User: The target is a signal transducing protein from Bacteroidota, possibly a single domain of it, and the binder is a nanobody.

Target sequence: MRDWQSVFKDNREYRALIVKEVLEDLDMQPVIVNKKVSAYGFGNFEIFVAPDQVIRAIKIIKEEIKFE

Starting nanobody: QVQLQESGGGLVQAGGSLRLSCAASERISSFGALGWFRQGPGKEREFAAAIRSKGGSTYYADSVKGRFTISRDNDKNTVYLQMNSLKPDDTAVYYCAASRYPLRGIAHLPEVWNYWGQGTQVTVSS

Backbone model:
């Protein structure tokens, strides 16, 4: 995955999974990566997309996905 | 403001059938997904079935696949769960749920569902 970029991170897995499902529904190829340290649960789940999808993914996340 | 109301629960003999209904206070086509969960005695709430608004794709828990059918009627603003070949292990409170987002592989997670009904009891006697 050369040059793929993180477009979303959250310590709550379900939120990252929602982002992944929304982007997949729009024909993108997001990948979820668990970056938590096993002790104490520090870190996040992150969503990566290919370079040509970064701008579109960021816009979709900002405009169409609202948590809380 | 979204309200979901289940109906159709009751007592049924093993091998029998029931159809649950869930009426929504908003048009069901406005949700990304609709679904059913259940909670049996002493168990955690578990996924049963889901239907996506776009395209109508369905997804089922392995424990109900082949026996349960989720469907919807947009004109009646209602989601259904047809339950056939019922077993005593199907005894549970059944909850209707709705999500703003399309759900596929994560529909089994309660955390991804935004709205929940109050539940309807289904009891299957042997």
């Amino acid at each position: 995955m050369r040059d793929w970029q993180s477009v979303f991170k959250d310590n709550r897995e379900y939120r990252a999974l929602i982002v992944k499902e929304v982007l997949e529904d729009l024909d993108m190829q997001p990948v979820i990566v668990n970056k938590k340290v096993s002790a104490y649960g520090f870190g996040n789940f992150e969503i990566f997309v290919a370079p040509d999808q970064v701008i579109r993914a960021i816009k979709i996340i900002k405009e169409e996905i609202k948590f809380e | 403001q979204v309200q979901l109301q289940e109906s159709g629960g009751g007592l049924v003999q093993a091998g029998g059938s029931l159809r649950l209904s869930c009426a929504a206070s908003e048009r069901i086509s406005s949700f990304g997904a609709l679904g059913w969960f259940r909670q049996g005695p002493g168990k955690e709430r578990e996924f049963a079935a889901a239907i996506r608004s776009k395209g109508g794709s369905t997804y089922y828990a392995d424990s109900v696949k082949g026996r349960f059918t989720i469907s919807r009627d947009n004109d009646k603003n209602t989601v259904y769960l047809q339950m056939n070949s019922l077993k005593p292990d199907d005894t549970a409170v059944y909850y209707c749920a709705a999500s703003r987002y399309p759900l596929r592989g994560i529909a089994h997670l309660p955390e991804v569902w935004n709205y929940w009904g109050q539940g309807t009891q289904v009891t299957v006697s042997s």

How does this design sit on the target?

Advisor: It rests mainly against a helical surface, using its CDR3 loop. All structures and binding effects discussed here are predicted by computation, not measured in a laboratory. Numbering runs sequentially along each chain rather than by an antibody scheme.

The binder's Tyr101 lies against the target's Ile18, Val22 and Ile65 and hydrogen-bonds to the backbone of target Lys66. Binder Pro102 meets target Val22 and Asp25, while binder Ile106 covers target Leu17, Ile18 and Glu21. The binder's Glu111 and Val112 touch the target's Tyr14 and Ile18, respectively.

Beside this largely hydrophobic patch is an acidic stretch. Target Glu21 hydrogen-bonds to the binder's backbone at Arg104 and Gly105. Target Glu24 forms a salt bridge with Arg104, and target Asp25 with Arg52 in CDR2.

User: What does Arg52Lys + Tyr101Arg do to the nanobody?

Advisor: Predicted binding is reduced, and the variant has no reliable modelled pose. Lysine keeps the charge that pairs with target Asp25 but has less reach, while arginine puts a charge where a ring lay on hydrophobic side chains. Either could be responsible.

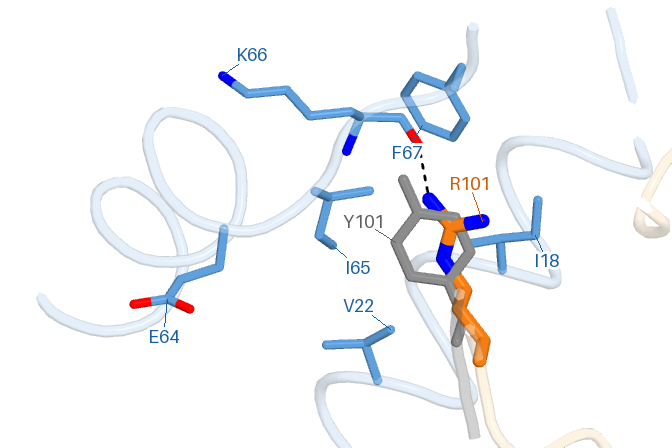
Tyr101Arg, with the old side chain in gray, the new one in orange and target residues, including Ile18, Val22 and Ile65, in blue. Each close-up shows one of several predicted models, with close polar atoms joined by dashes; a bond that most other predictions lack is treated as absent in the text.

User: What about Gly105Tyr + Val112Met?

Advisor: This pair is predicted to be damaging. Its placement is uncertain, so the cause can only be inferred: tyrosine may crowd the backbone where it meets target Glu21, or methionine may be too long for valine's place against target Ile18.

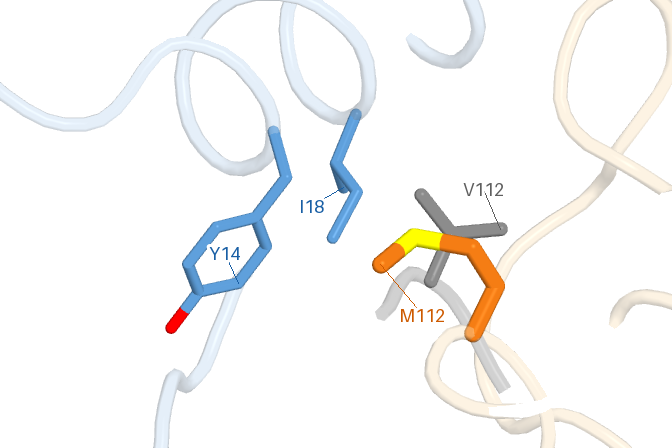
Val112Met beside the target's Tyr14 and Ile18.

User: And Arg52Lys + Ile106Leu?

Advisor: Predicted affinity is lower, with no dependable pose to inspect. Lysine may pair less well with target Asp25, or leucine's different branching may fit less well over target Leu17, Ile18 and Glu21. Even chemically conservative substitutions change geometry.

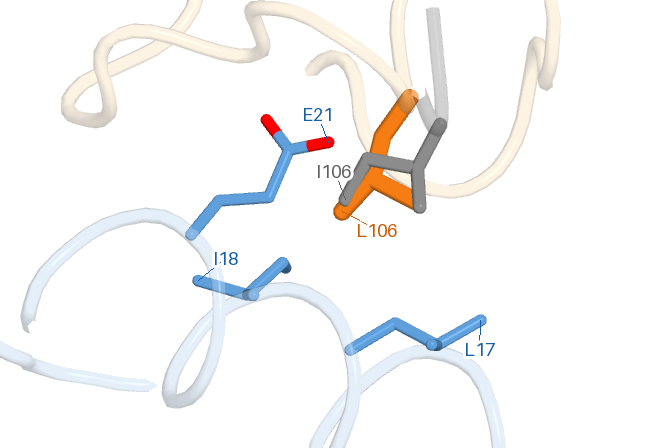
Ile106Leu with the target's Leu17, Ile18 and Glu21.

User: How does Arg52Asn + Glu111Phe fare?

Advisor: It reduces predicted binding, so the starting design remains the parent sequence. Neutral asparagine cannot keep the salt bridge to target Asp25. Phenylalanine could in principle stack on target Tyr14, where glutamate rested, but the pose is too uncertain to tell.

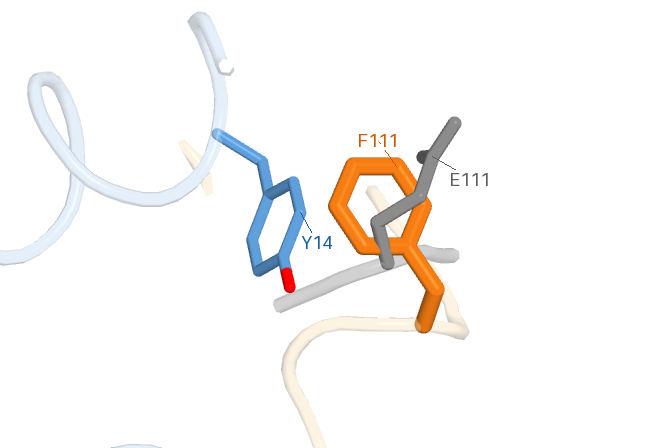
Glu111Phe next to the target's Tyr14.

User: What happens with Leu103Ile?

Advisor: Leu103Ile is predicted to be advantageous and enters the parent sequence. Both side chains only graze target Glu21, but the backbone of binder Ile106 gains a hydrogen bond to that glutamate. Isoleucine branches close to the backbone, which may favor a loop shape that presents its neighbors better.

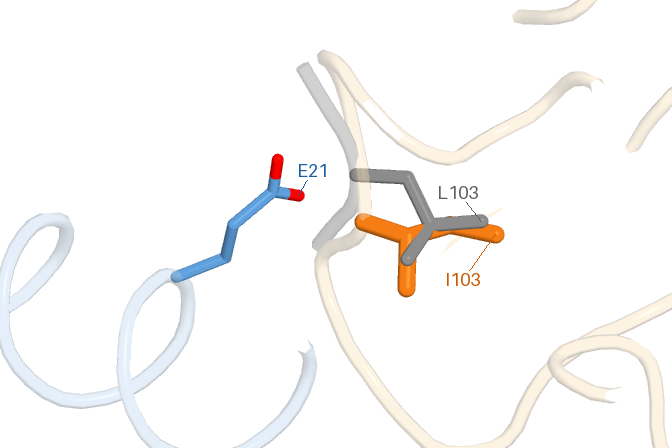
Leu103Ile near the target's Glu21.

User: And Arg52Ser on that parent sequence?

Advisor: Predicted affinity is lower. Serine makes no lasting contact with the target, so the salt bridge to Asp25 disappears. Binder Arg104 gains a salt bridge to target Glu21, but both Arg104 and Ile106 lose their backbone hydrogen bonds to it. This suggests that Arg52 also helps keep CDR3 seated.

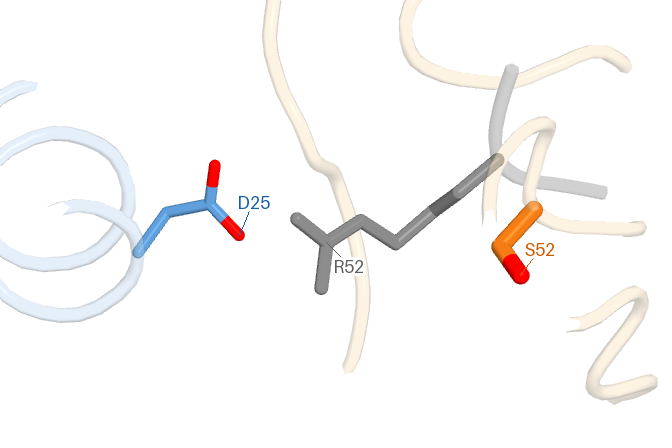
Arg52Ser with the target's Asp25.

User: What does Ile103His do?

Advisor: It is predicted to be severely damaging, and no trustworthy pose emerges. Isoleucine only brushes target Glu21, so direct contacts do not explain a loss this large. The position may matter through the shape of the loop.

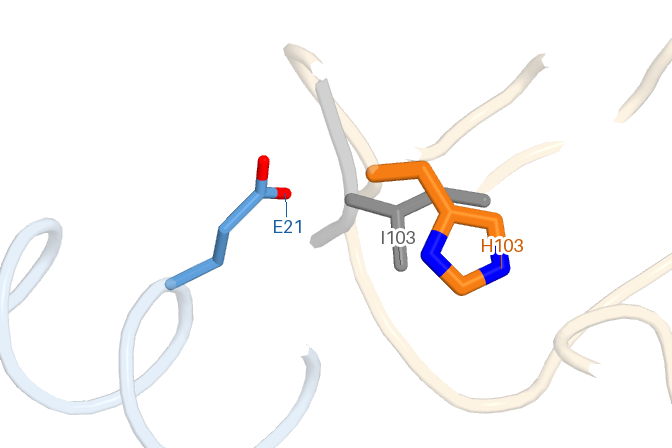
Ile103His beside the target's Glu21.

User: How about Arg52Gln?

Advisor: Predicted binding is reduced, and the nanobody cannot be placed with confidence. Glutamine is polar and longer than serine, but it too lacks a charge to pair with target Asp25, which probably accounts for the loss.

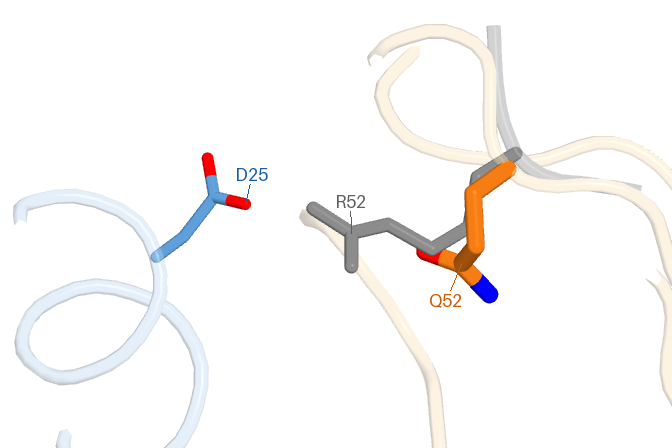
Arg52Gln near the target's Asp25.

User: What comes of Tyr101Phe + Ile103Val?

Advisor: Together they lower predicted affinity. Phenylalanine still lies on target Ile18 and Ile65 and now rests against Lys66 and Phe67, but it loses the Val22 contact and the hydrogen bond to the Lys66 backbone. Valine skims target Glu21 as isoleucine did, and binder Arg100 gains a hydrogen bond to the backbone of target Phe67. The missing tyrosine hydroxyl is a plausible cause, though valine may contribute.

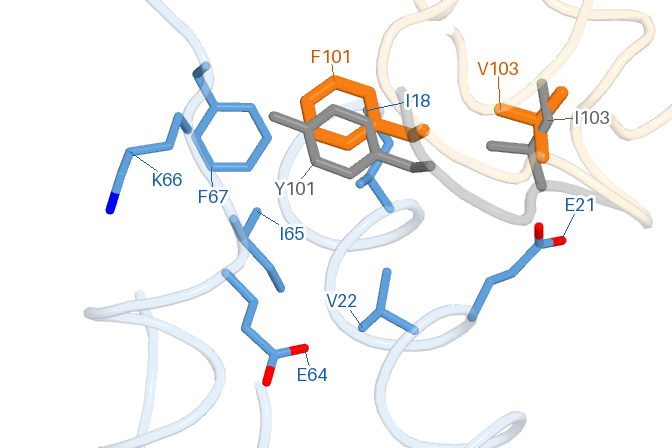
Tyr101Phe + Ile103Val among target residues including Ile18, Glu21, Val22, Ile65, Lys66 and Phe67.

User: And Pro102Ala?

Advisor: It is predicted to be tolerated, with binding about the same, and is not carried forward. Proline sits against target Val22 and Asp25, whereas alanine makes only glancing contact with Glu21 and Asp25. Binder Val112 also loses a contact with target Tyr14 that it makes in the parent sequence. These contacts apparently contribute little.

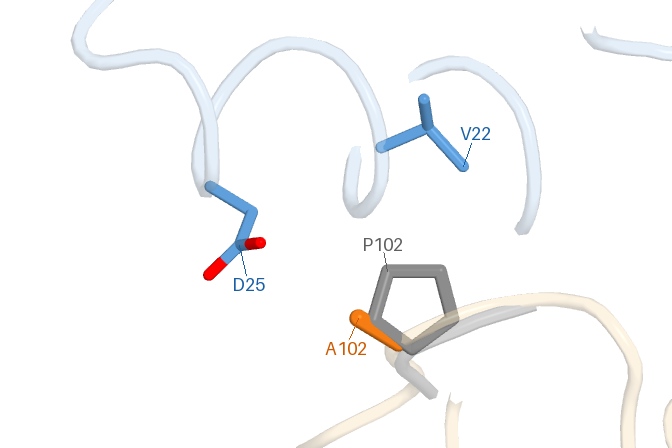
Pro102Ala with the target's Val22 and Asp25.

User: What is the effect of Arg100Gly + Arg104Lys?

Advisor: Predicted binding is reduced. Lysine keeps the backbone hydrogen bond to target Glu21 but loses arginine's salt bridge to Glu24. Binder position 100 has no persistent target contact before or after, although glycine could loosen the loop. This variant cannot separate the two effects.

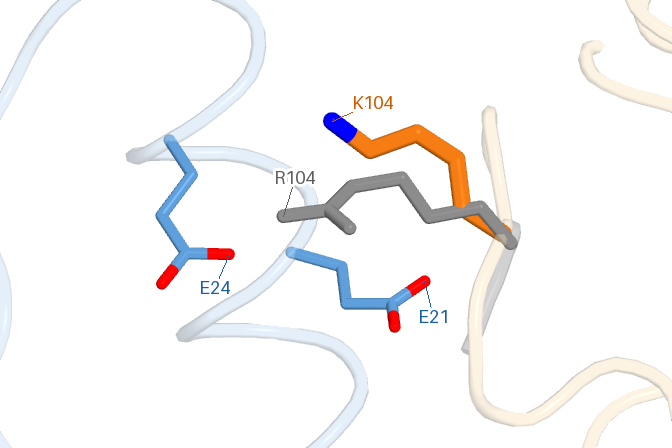
Arg104Lys beside the target's Glu21 and Glu24.

User: What about Arg104Glu?

Advisor: Predicted affinity is far lower, and there is no credible pose. Arginine paired with target Glu24 while its backbone bonded to Glu21. Glutamate brings a negative charge toward those residues and nearby Asp25, so repulsion is the likely explanation.

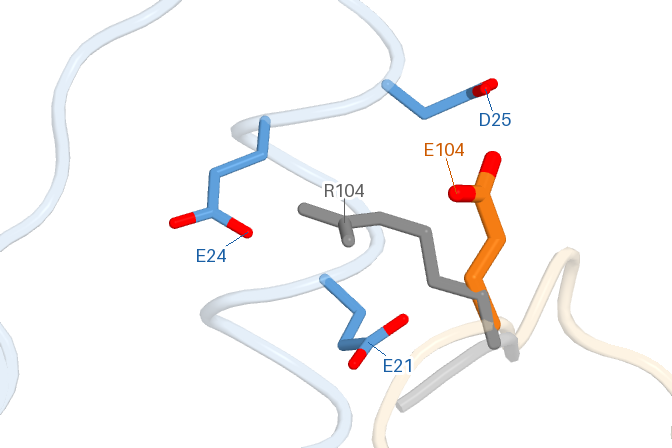
Arg104Glu with the target's Glu21, Glu24 and Asp25.

User: How does Val112Trp do?

Advisor: Predicted binding is sharply reduced, leaving the pose unresolved. Valine fits against target Tyr14 and Ile18, and tryptophan's double ring is probably too bulky for that space. The earlier variant containing methionine here is consistent with a size limit, though it carries another substitution.

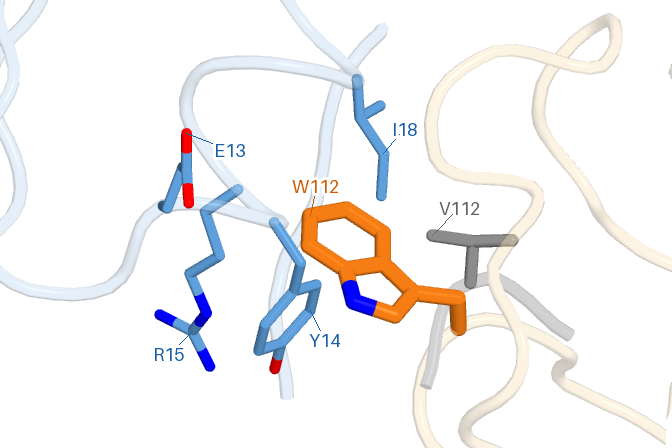
Val112Trp laid onto the earlier design's pose, with the target's Glu13, Tyr14, Arg15 and Ile18.

User: And Leu109Met?

Advisor: Predicted affinity is higher, and Met109 joins Ile103 in the parent sequence. Leucine has no sustained contact with the target, whereas methionine settles against its Tyr14 and Leu17. The longer, flexible, unbranched side chain appears to reach hydrophobic surface that leucine misses.

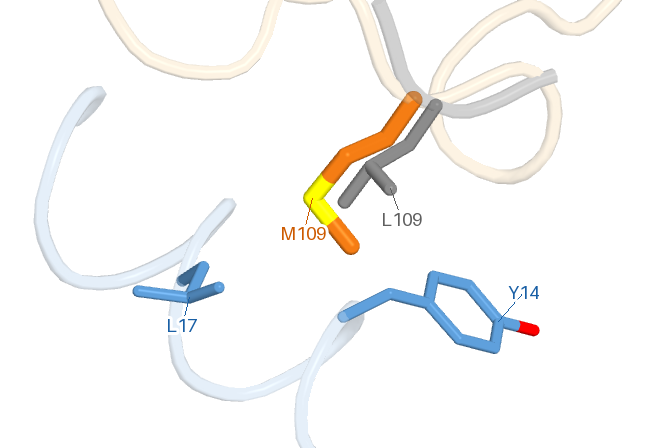
Leu109Met next to the target's Tyr14 and Leu17.

User: What does Lys54Arg change?

Advisor: Predicted binding is essentially unchanged, so the parent sequence keeps lysine. This CDR2 residue goes from no stable target contact to a salt bridge with Asp25. That may add little because binder Arg52 already pairs with the same aspartate.

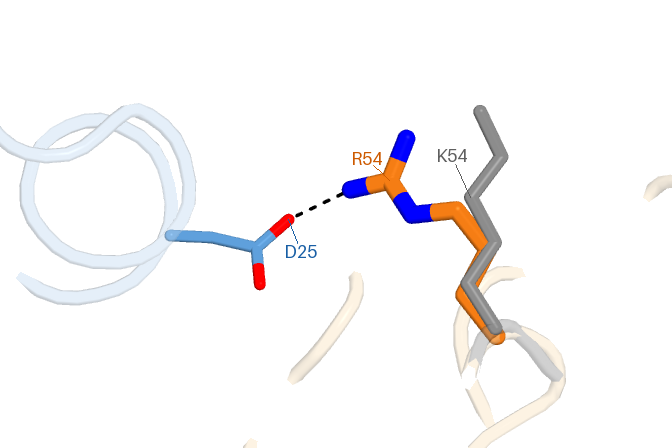
Lys54Arg near the target's Asp25.

User: How about Arg104Lys + Ala107Val?

Advisor: Predicted binding is improved, and both substitutions are kept. Lysine preserves the backbone hydrogen bond to target Glu21. In this parent sequence Arg104 no longer forms a salt bridge with target Glu24, so there may be less to lose than in the earlier lysine variant. Neither alanine nor valine at binder position 107 consistently touches the target. The contacts do not explain the gain, and neither substitution can be credited alone.

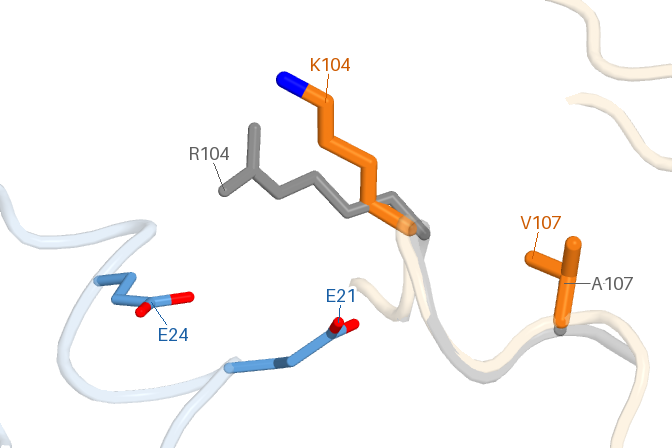
Arg104Lys + Ala107Val with the target's Glu21 and Glu24.

User: Which design is best overall?

Advisor: The one carrying Leu103Ile + Arg104Lys + Ala107Val + Leu109Met. Its predicted binding is greatly improved over the start, though confidence in the modelled interface is moderate.

Final nanobody: QVQLQESGGGLVQAGGSLRLSCAASERISSFGALGWFRQGPGKEREFAAAIRSKGGSTYYADSVKGRFTISRDNDKNTVYLQMNSLKPDDTAVYYCAASRYPIKGIVHMPEVWNYWGQGTQVTVSS

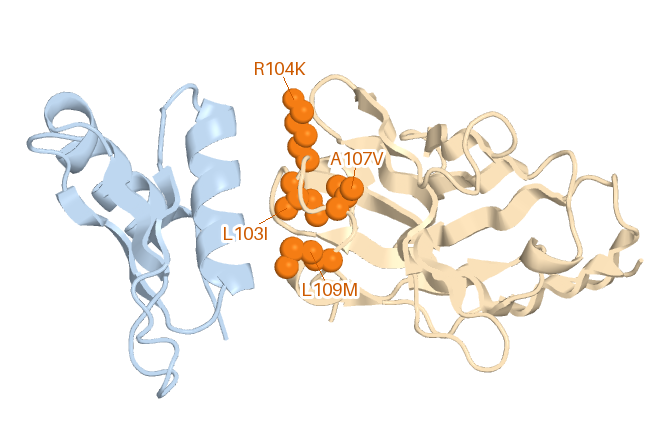
The whole final complex, with the target in pale blue, the binder in pale orange and the side chains that differ from the start as orange spheres.

User: So what does this target want from a binder?

Advisor: The predictions favor covering the target's hydrophobic patch of Tyr14, Leu17, Ile18, Val22 and Ile65 with side chains that fit closely. On the binder, that means flexible methionine at 109 and compact valine at 112. Tyrosine at 101, offering a ring and a hydroxyl, and isoleucine at 106 also seem worth keeping, although their replacements appear only in pairs. Position 102 accepts proline or alanine.

Along the acidic stretch, they favor arginine at binder position 52 for target Asp25, a positive side chain at 104, and a backbone from 104 through Gly105 to 106 that hydrogen-bonds to target Glu21. Isoleucine at 103 appears to support that arrangement while hardly touching the target itself.

They disfavor a binder with a neutral residue at 52, a negative charge at 104, histidine at 103 or a bulky ring at 112.